Scientist: The surface to cover is a largely helical face of a Rop-like protein from Pseudomonas salomonii, with aromatic side chains set among polar and charged ones.

The target is: MRYNNTHTTMMACRQLAMEQNQKLFNEANALSKSAFELLEHPDFDSEMFDEYLRLRGKAEALFHEAIEHLCF

The starting binder is: LFEQFNKFLKEQRKKFAELVKKKEEAGPGEIEAVLEEAKKFRRDSQAGYDKIIEENKDAELADKQIVDYRLNPFLFAVGSLIPALYMKRAANQ

Predicted complex (target, then binder):
Amino acid sequence: MRYNNTHTTMMACRQLAMEQNQKLFNEANALSKSAFELLEHPDFDSEMFDEYLRLRGKAEALFHEAIEHLCF
Amino acid sequence: LFEQFNKFLKEQRKKFAELVKKKEEAGPGEIEAVLEEAKKFRRDSQAGYDKIIEENKDAELADKQIVDYRLNPFLFAVGSLIPALYMKRAANQ
């Protein structure tokens, strides 16, 4: 019976989970960047405000999901 | 990393409160200046955070994710000032 060191295996699984979690952070940050870029437009209007809120909401959900993986 | 970030965020929250007061007190002739100040403050807050991360690039990934998570509500609060200023500007046209 081949033993993978349980500690080593758990560390490898945590590292993979952290890498997947970083993908969530990267996506959330990209959405946040897009939302903030809308705010830079001098012709900002109600349609762009709706899109800002949509992007912000998606980013916030992804940040929340990502941090729960760290704490849980 | 956390001590540096906590100090940074405390300083930025203080500056944000001052900016909120400027927005509340801004008259019609001041709105455009306050709007540009708010945009610059959001950009400067992001840049200050990016510098902290660069100075601590050897920090554990989980720790960097935690501070990233703690920063984003602040940046969104700053960002929300900007639509409010755009609406105030539009009301005065």

Colleague: The structures and binding effects here all come from computed predictions, not from experiments. That starting binder is our working design, and it meets the target mainly through its third helix, with help from the second.

Scientist: Take the binder replacements Lys14→Ala, Met87→Phe and Lys88→Leu. Only Met87 has a steady contact, with the target's Phe49. What do they do to affinity?

Colleague: They lower it, by prediction, so the working design stays. None of the new side chains holds a contact. Losing the packing against Phe49 may contribute.

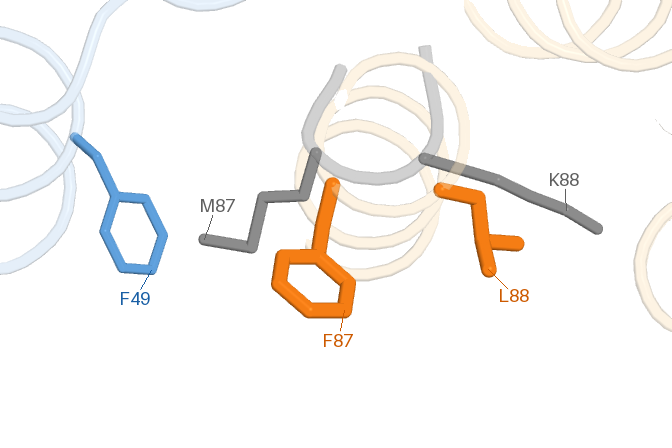
Met87→Phe and Lys88→Leu are shown with the target's Phe49, with old side chains gray, new ones orange and target residues blue. Dashes in these pictures mark polar contacts in a single prediction; only those that persist from model to model count as bonds in the text.

Scientist: Are Arg42→Thr, Tyr69→Val and Leu75→Ile likely to harm binding? Arg42 and Leu75 rest on the target's Phe36, and Tyr69 on its Phe25, Phe63 and Ile67.

Colleague: Yes, they are predicted to be very harmful, so we drop them. The binder has no reliable modelled placement. All three new residues branch at the beta carbon, which helices tend to dislike, and they may not reach the target's rings.

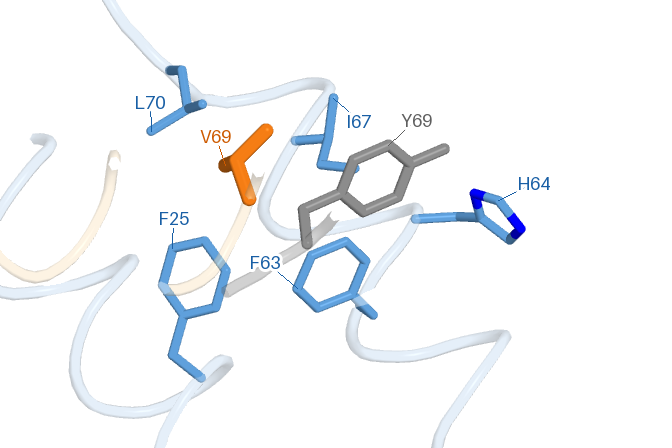
Tyr69→Val is shown with the target's Phe25, Phe63 and Ile67.

Scientist: Ala62 grazes the target's Met18 and Leu70, Gln65 hydrogen-bonds to its Asn21 and Gln22, and Tyr69 lies on its Phe25, Phe63 and Ile67. Suppose I say Ala62→Val, Gln65→Ile and Tyr69→Ile would impair recognition. True?

Colleague: True, the predicted impairment is severe, and we discard them. No convincing complex emerges. Isoleucine can supply neither glutamine's hydrogen bonds nor tyrosine's broad ring, and either loss could matter.

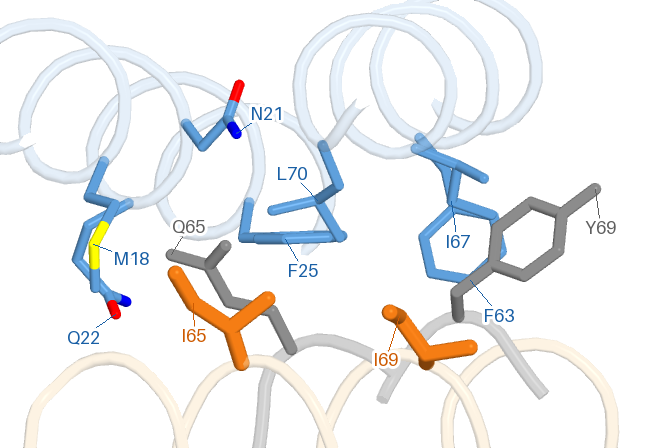
Gln65→Ile and Tyr69→Ile are shown with the target's Asn21, Gln22, Phe25 and Phe63.

Scientist: What would you expect from Arg43→Lys, Ile66→Val and Leu75→Arg? Arg43 forms a salt bridge with the target's Glu40, Ile66 skims its Ile67 and Leu70, and Leu75 sits on its Phe36.

Colleague: Much weaker binding is predicted, so nothing carries forward. Yet Lys43 keeps the bridge, Val66 meets the target's Phe72, and Arg75 still touches Phe36 while bonding to the target's Asn29. These contacts don't explain the drop, though partly burying a charge at 75 could be costly.

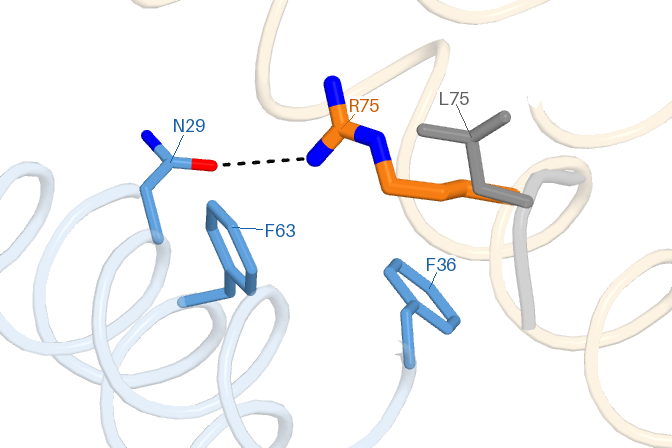
Leu75→Arg is shown with the target's Asn29, Phe36 and Phe63.

Scientist: Good or bad for binding: Leu61→Ser, Ser80→Glu and Tyr86→Glu? Leu61 covers the target's Met18, Ser80 bonds to its Arg56, and Tyr86 lies on its Phe44 while bonding to its backbone at Leu39 and His41.

Colleague: Very bad, in the prediction, and we leave them out. The binder's position becomes uncertain. Stripping nonpolar contact from both ends of the interface may outweigh anything glutamate offers Arg56.

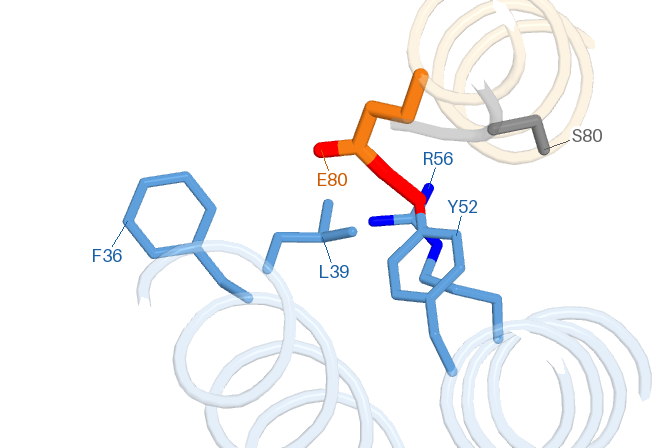
Ser80→Glu is shown with the target's Tyr52 and Arg56.

Scientist: What do Arg13→Lys, Pro73→Val and Tyr86→His do to affinity? Only Tyr86 has lasting contacts, with the target's Phe44 and the nearby backbone.

Colleague: They raise the predicted affinity, and this becomes the working design. His86 keeps a ring against Phe44 but lacks the backbone bonds here, while Lys13 and Val73 make no steady contact. The binder's Lys39 and Arg42 gain polar contacts with the target's Glu40, and its Asn72 bonds to the target's Asn29, though binder residues 80 and 87 lose their hold. Removing a proline may relax the third helix, but that replacement isn't tested alone.

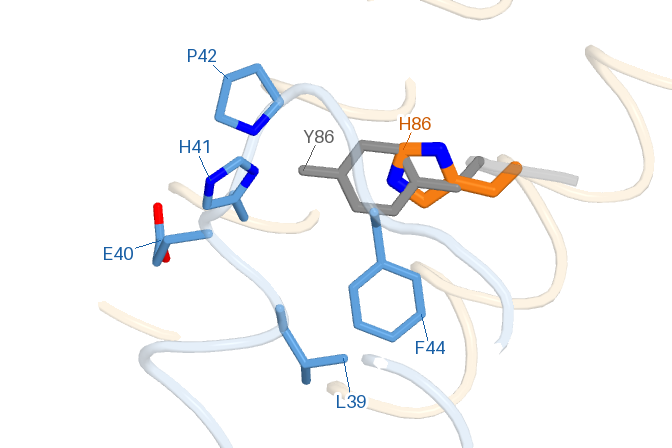
Tyr86→His is shown with the target's Leu39, His41 and Phe44.

Scientist: Are Gln65→Tyr, Asn72→Asp and Gly79→Ala likely to hurt? Gln65 bonds to the target's Asn21 and Gln22, Asn72 bonds to its Asn29 and touches Phe63, and Gly79 brushes its Leu39 and Tyr52.

Colleague: Yes, they are expected to hurt a great deal, so they go no further. Tyr65 packs against the target without glutamine's bonds, Asp72 switches to the target's Ser32, and Ala79 meets its Phe36. Binder residues 68 and 69 come off the target's Phe25, suggesting that added bulk may unseat the helix.

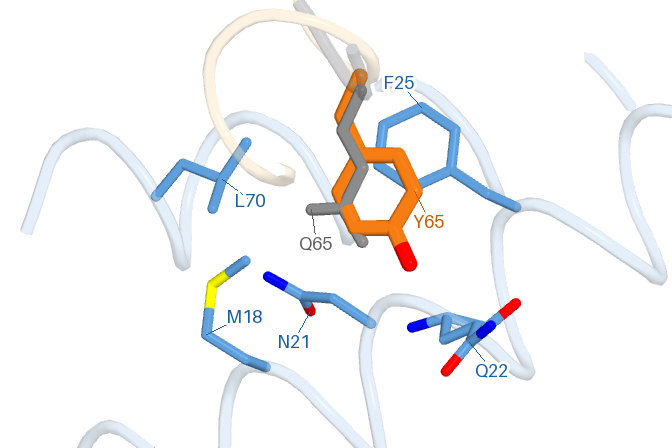
Gln65→Tyr is shown with the target's Asn21, Gln22 and Phe25.

Scientist: Phe76 spans the target's Ser32, Phe36, Arg56, Ala59, Glu60 and Phe63. Gly79 lies near its Tyr52, and Pro83 nestles against its Leu39, Phe44 and Phe49. Is it true that Phe76→Gln, Gly79→Asn and Pro83→Asp would impair recognition?

Colleague: True, the computed loss is large, and we reject them. The model finds no dependable binding arrangement. Aspartate would put a charge in a greasy patch, and asparagine may crowd position 79, so we can't simply blame losing Phe76.

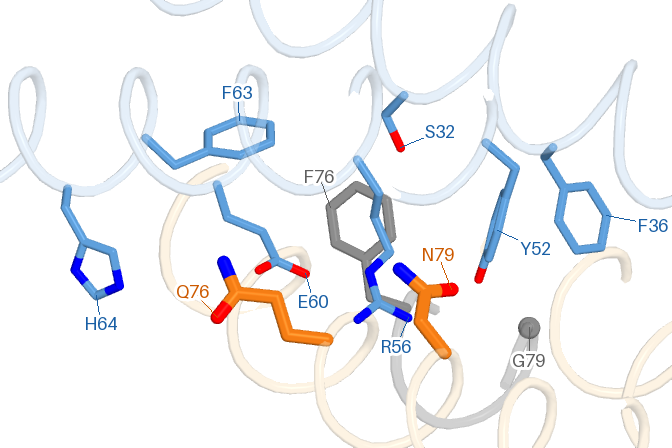
Phe76→Gln and Gly79→Asn are shown with the target's Phe36, Tyr52, Arg56 and Glu60.

Scientist: Tell me what to expect from Lys39→Asn, Ala62→Lys and Ser80→His. The binder's Lys39 bonds to the backbone of the target's Glu40, Ala62 lightly meets its Arg14, Met18 and Leu70, and Ser80 its Tyr52 and Arg56.

Colleague: The prediction is far weaker binding, so the working design stands. Asn39 touches Glu40 without the bond, Lys62 leans on Leu70, and His80 bonds to Arg56. The lost bond, or a positive charge near Arg14, might be responsible.

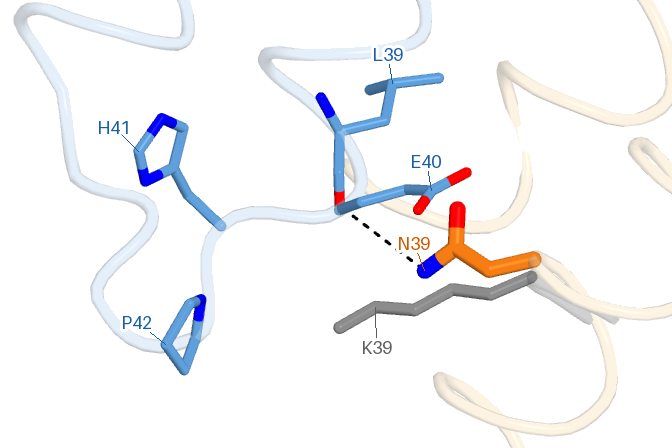
Lys39→Asn is shown with the target's Leu39, Glu40 and His41.

Scientist: Good or bad: Asp68→Asn, Phe76→Asn and Met87→Phe? Asp68 touches the target's Phe25 and bonds to its Asn29, Phe76 fills the middle of the site, and Met87 currently has no firm partner.

Colleague: Good, by prediction, and all three enter the working design. Asn68 keeps the same contacts. Asn76 trades broad packing for hydrogen bonds to the target's Arg56 and Glu60, charged neighbors that plausibly suit an amide. Phe87 now lies against the target's Phe44, Asp45, Ser46 and Phe49. It found no partner earlier, so its contribution seems to depend on the surrounding sequence.

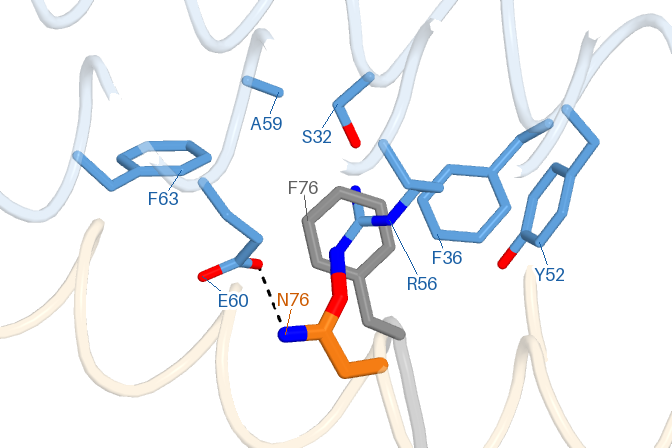
Phe76→Asn is shown with the target's Phe36, Arg56, Glu60 and Phe63.

Scientist: How does affinity respond to Ala62→Met, Asn68→Gln and His86→Leu? Ala62 hardly reaches the target's Met18 and Leu70, Asn68 bonds to its Asn29, and His86, beside its Phe44, now bonds to its Leu39 backbone.

Colleague: Predicted affinity falls sharply, so we keep the working design. Met62 presses against Met18 and Leu70, Gln68 holds only the target's Phe25, and Leu86 only Phe44. The hydrogen bonds from 68 and 86 disappear, and extra nonpolar contact apparently doesn't compensate.

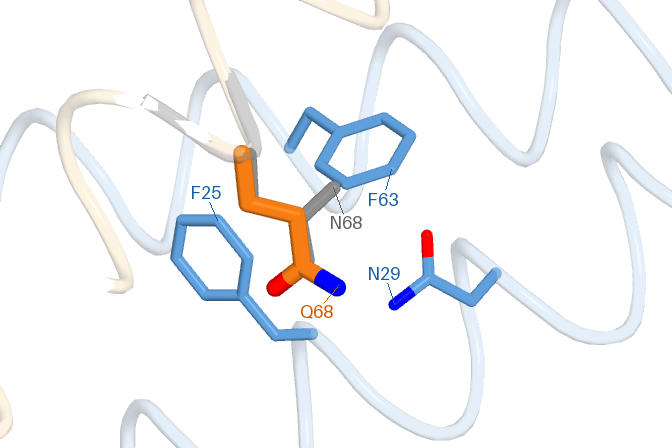
Asn68→Gln is shown with the target's Phe25 and Asn29.

Scientist: Would Leu61→Arg, Tyr69→Asp and Arg89→His be harmful? Leu61 lies on the target's Met18 and Gln22, Tyr69 on its Phe25, Phe63 and Ile67, and Arg89 bonds to its Pro42 backbone.

Colleague: Yes, the predicted harm is large, and we set them aside. The complex can't be modelled with confidence. Charges replace side chains that cover nonpolar surface, and histidine may be too short to reach Pro42.

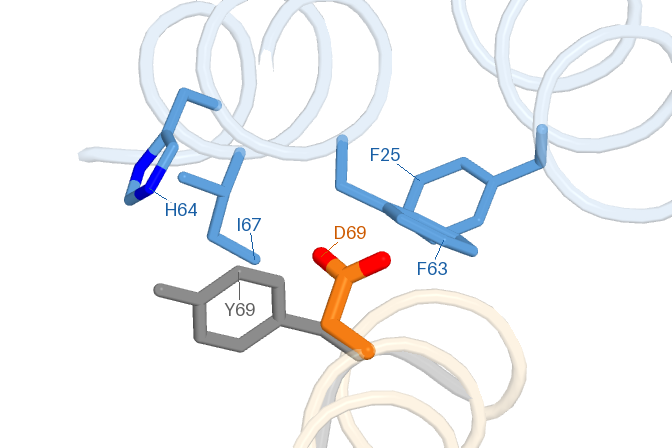
Tyr69→Asp, laid onto the earlier design's pose, is shown with the target's Phe25, Phe63 and Ile67.

Scientist: Arg43 pairs with the target's Glu40, Leu61 covers its Met18 and Gln22, and Gln65 bonds to its Gln22 and Met18 backbone. My claim is that Arg43→Leu, Leu61→Met and Gln65→Ser impair recognition. True?

Colleague: True, recognition is predicted to suffer badly, so none is kept. Leu43 loses the salt bridge, Met61 holds only Gln22, and Ser65 only the target's Phe25. Serine is polar, but presumably too short to make glutamine's bonds.

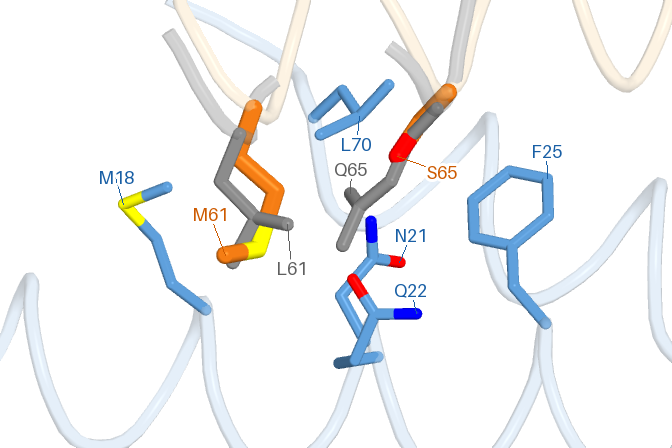
Gln65→Ser and Leu61→Met are shown with the target's Met18, Gln22 and Phe25.

Scientist: What would you expect of Ile31→Val, Ser80→Asp and Pro83→Val? Ile31 and Ser80 have no steady target contact at present, while Pro83 sits against the target's Leu39, Phe44 and Phe49.

Colleague: Stronger binding is predicted, and this becomes the working design. Asp80 forms a salt bridge with the target's Arg56, Val83 packs against its Phe49 and Tyr52, and Val31 stays out of contact. The binder's Asn72 moves its bond to the target's Ser32, and its Arg42 loses the bridge to Glu40. Charge pairing at 80 and a more regular helix without proline could both help.

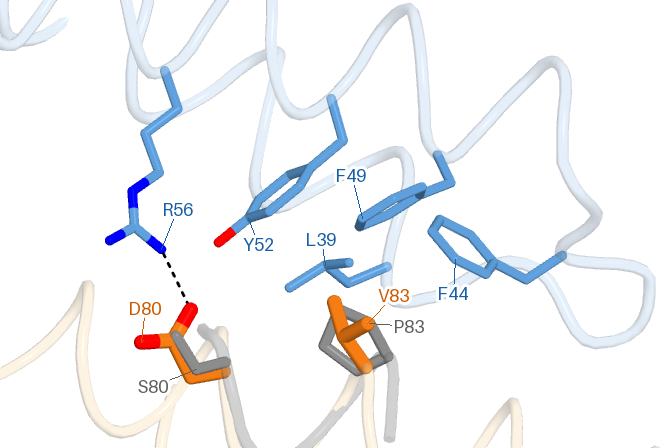
Pro83→Val and Ser80→Asp are shown with the target's Phe49, Tyr52 and Arg56.

Scientist: Are Tyr69→Lys, Leu75→Gly and Asn76→Ser good or bad? Tyr69 now lies on the target's Phe63, His64 and Ile67 and bonds to His64, Leu75 covers its Phe36, and Asn76 engages its Arg56 and Glu60.

Colleague: Bad, by prediction, so we pass them over. Lys69 keeps Phe63 and Ile67, perhaps through its long carbon chain, but loses His64. Gly75 scarcely reaches Phe36, and Ser76 holds only Glu60. That thinner interface probably explains the decline.

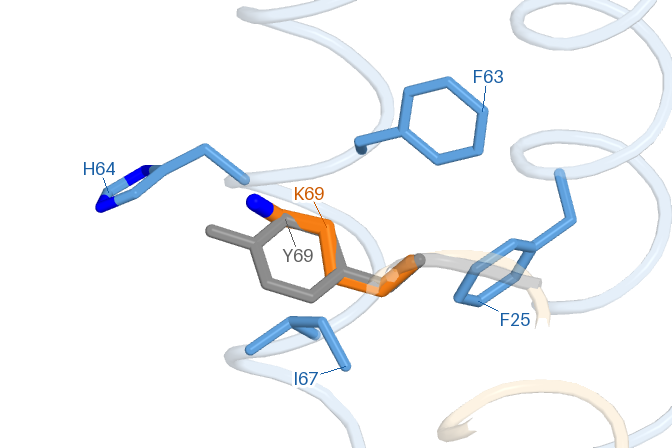
Tyr69→Lys is shown with the target's Phe63, His64 and Ile67.

Scientist: What do Asn76→Tyr, Asp80→Ser and Val83→Ile do to affinity? Asn76 engages the target's Arg56 and Glu60, Asp80 pairs with that arginine, and Val83 rests on its Phe49 and Tyr52.

Colleague: Nothing meaningful. Predicted affinity holds steady, and the working design is unchanged. Ser80 gives up the salt bridge, but Tyr76 bonds to the target's Ser32 and packs against its Phe36, Arg56 and Glu60, while Ile83 also reaches its Leu39 and Phe44. Wider packing may offset the lost charge pair.

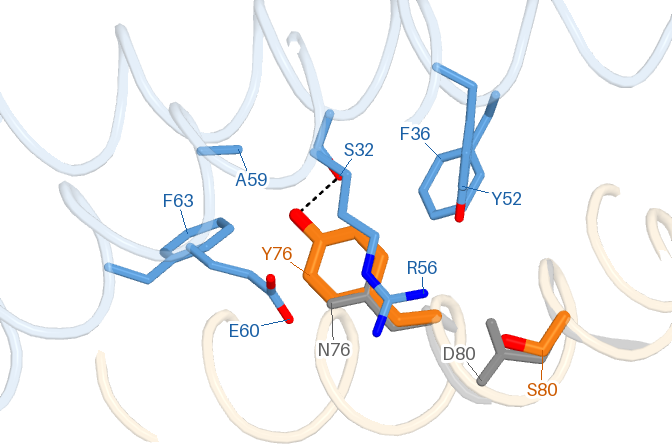
Asn76→Tyr and Asp80→Ser are shown with the target's Ser32, Phe36, Arg56 and Glu60.

Scientist: Which design comes out best, then?

Colleague: The one carrying Arg13→Lys, Ile31→Val, Asp68→Asn, Pro73→Val, Phe76→Asn, Ser80→Asp, Pro83→Val, Tyr86→His and Met87→Phe. Its interface is confidently modelled, and its predicted binding is far better than the starting binder's.

Its sequence is: LFEQFNKFLKEQKKKFAELVKKKEEAGPGEVEAVLEEAKKFRRDSQAGYDKIIEENKDAELADKQIVNYRLNVFLNAVGDLIVALHFKRAANQ

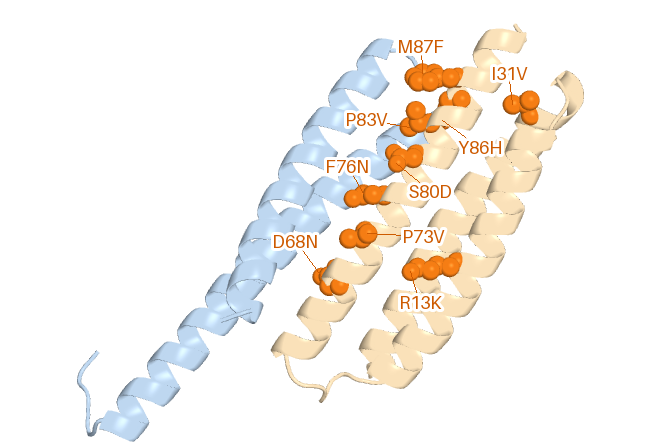
The whole final complex is shown with the target pale blue, the binder pale orange and the side chains that differ from the start as orange spheres.

Scientist: And what does this target want from a binder?

Colleague: The replacements come in groups, so single preferences are inferences. The predictions favor a helix without prolines at 73 and 83 that alternates nonpolar packing with well-placed polar groups. The binder's Leu61, Tyr69, Leu75 and Ile82 cover the target's Met18, Phe63, Phe36 and Leu39, respectively. Valine or isoleucine at 83 and rings at 86 and 87 suit the target's patch of Phe44, Phe49 and Tyr52.

For polar contacts, they favor Gln65, Asn68 and Asn72 facing the target's Asn21, Gln22, Asn29 and Ser32, with Lys39 and Arg43 at its Glu40, and His86 and Arg89 at the nearby backbone. Around the target's Arg56, Asn76 with Asp80 does about as well as Tyr76 with Ser80 and Ile83. They disfavor designs that enlarge Ala62 or Gly79, replace Gln65, Tyr69 or Leu75, or put charges against the target's nonpolar patches.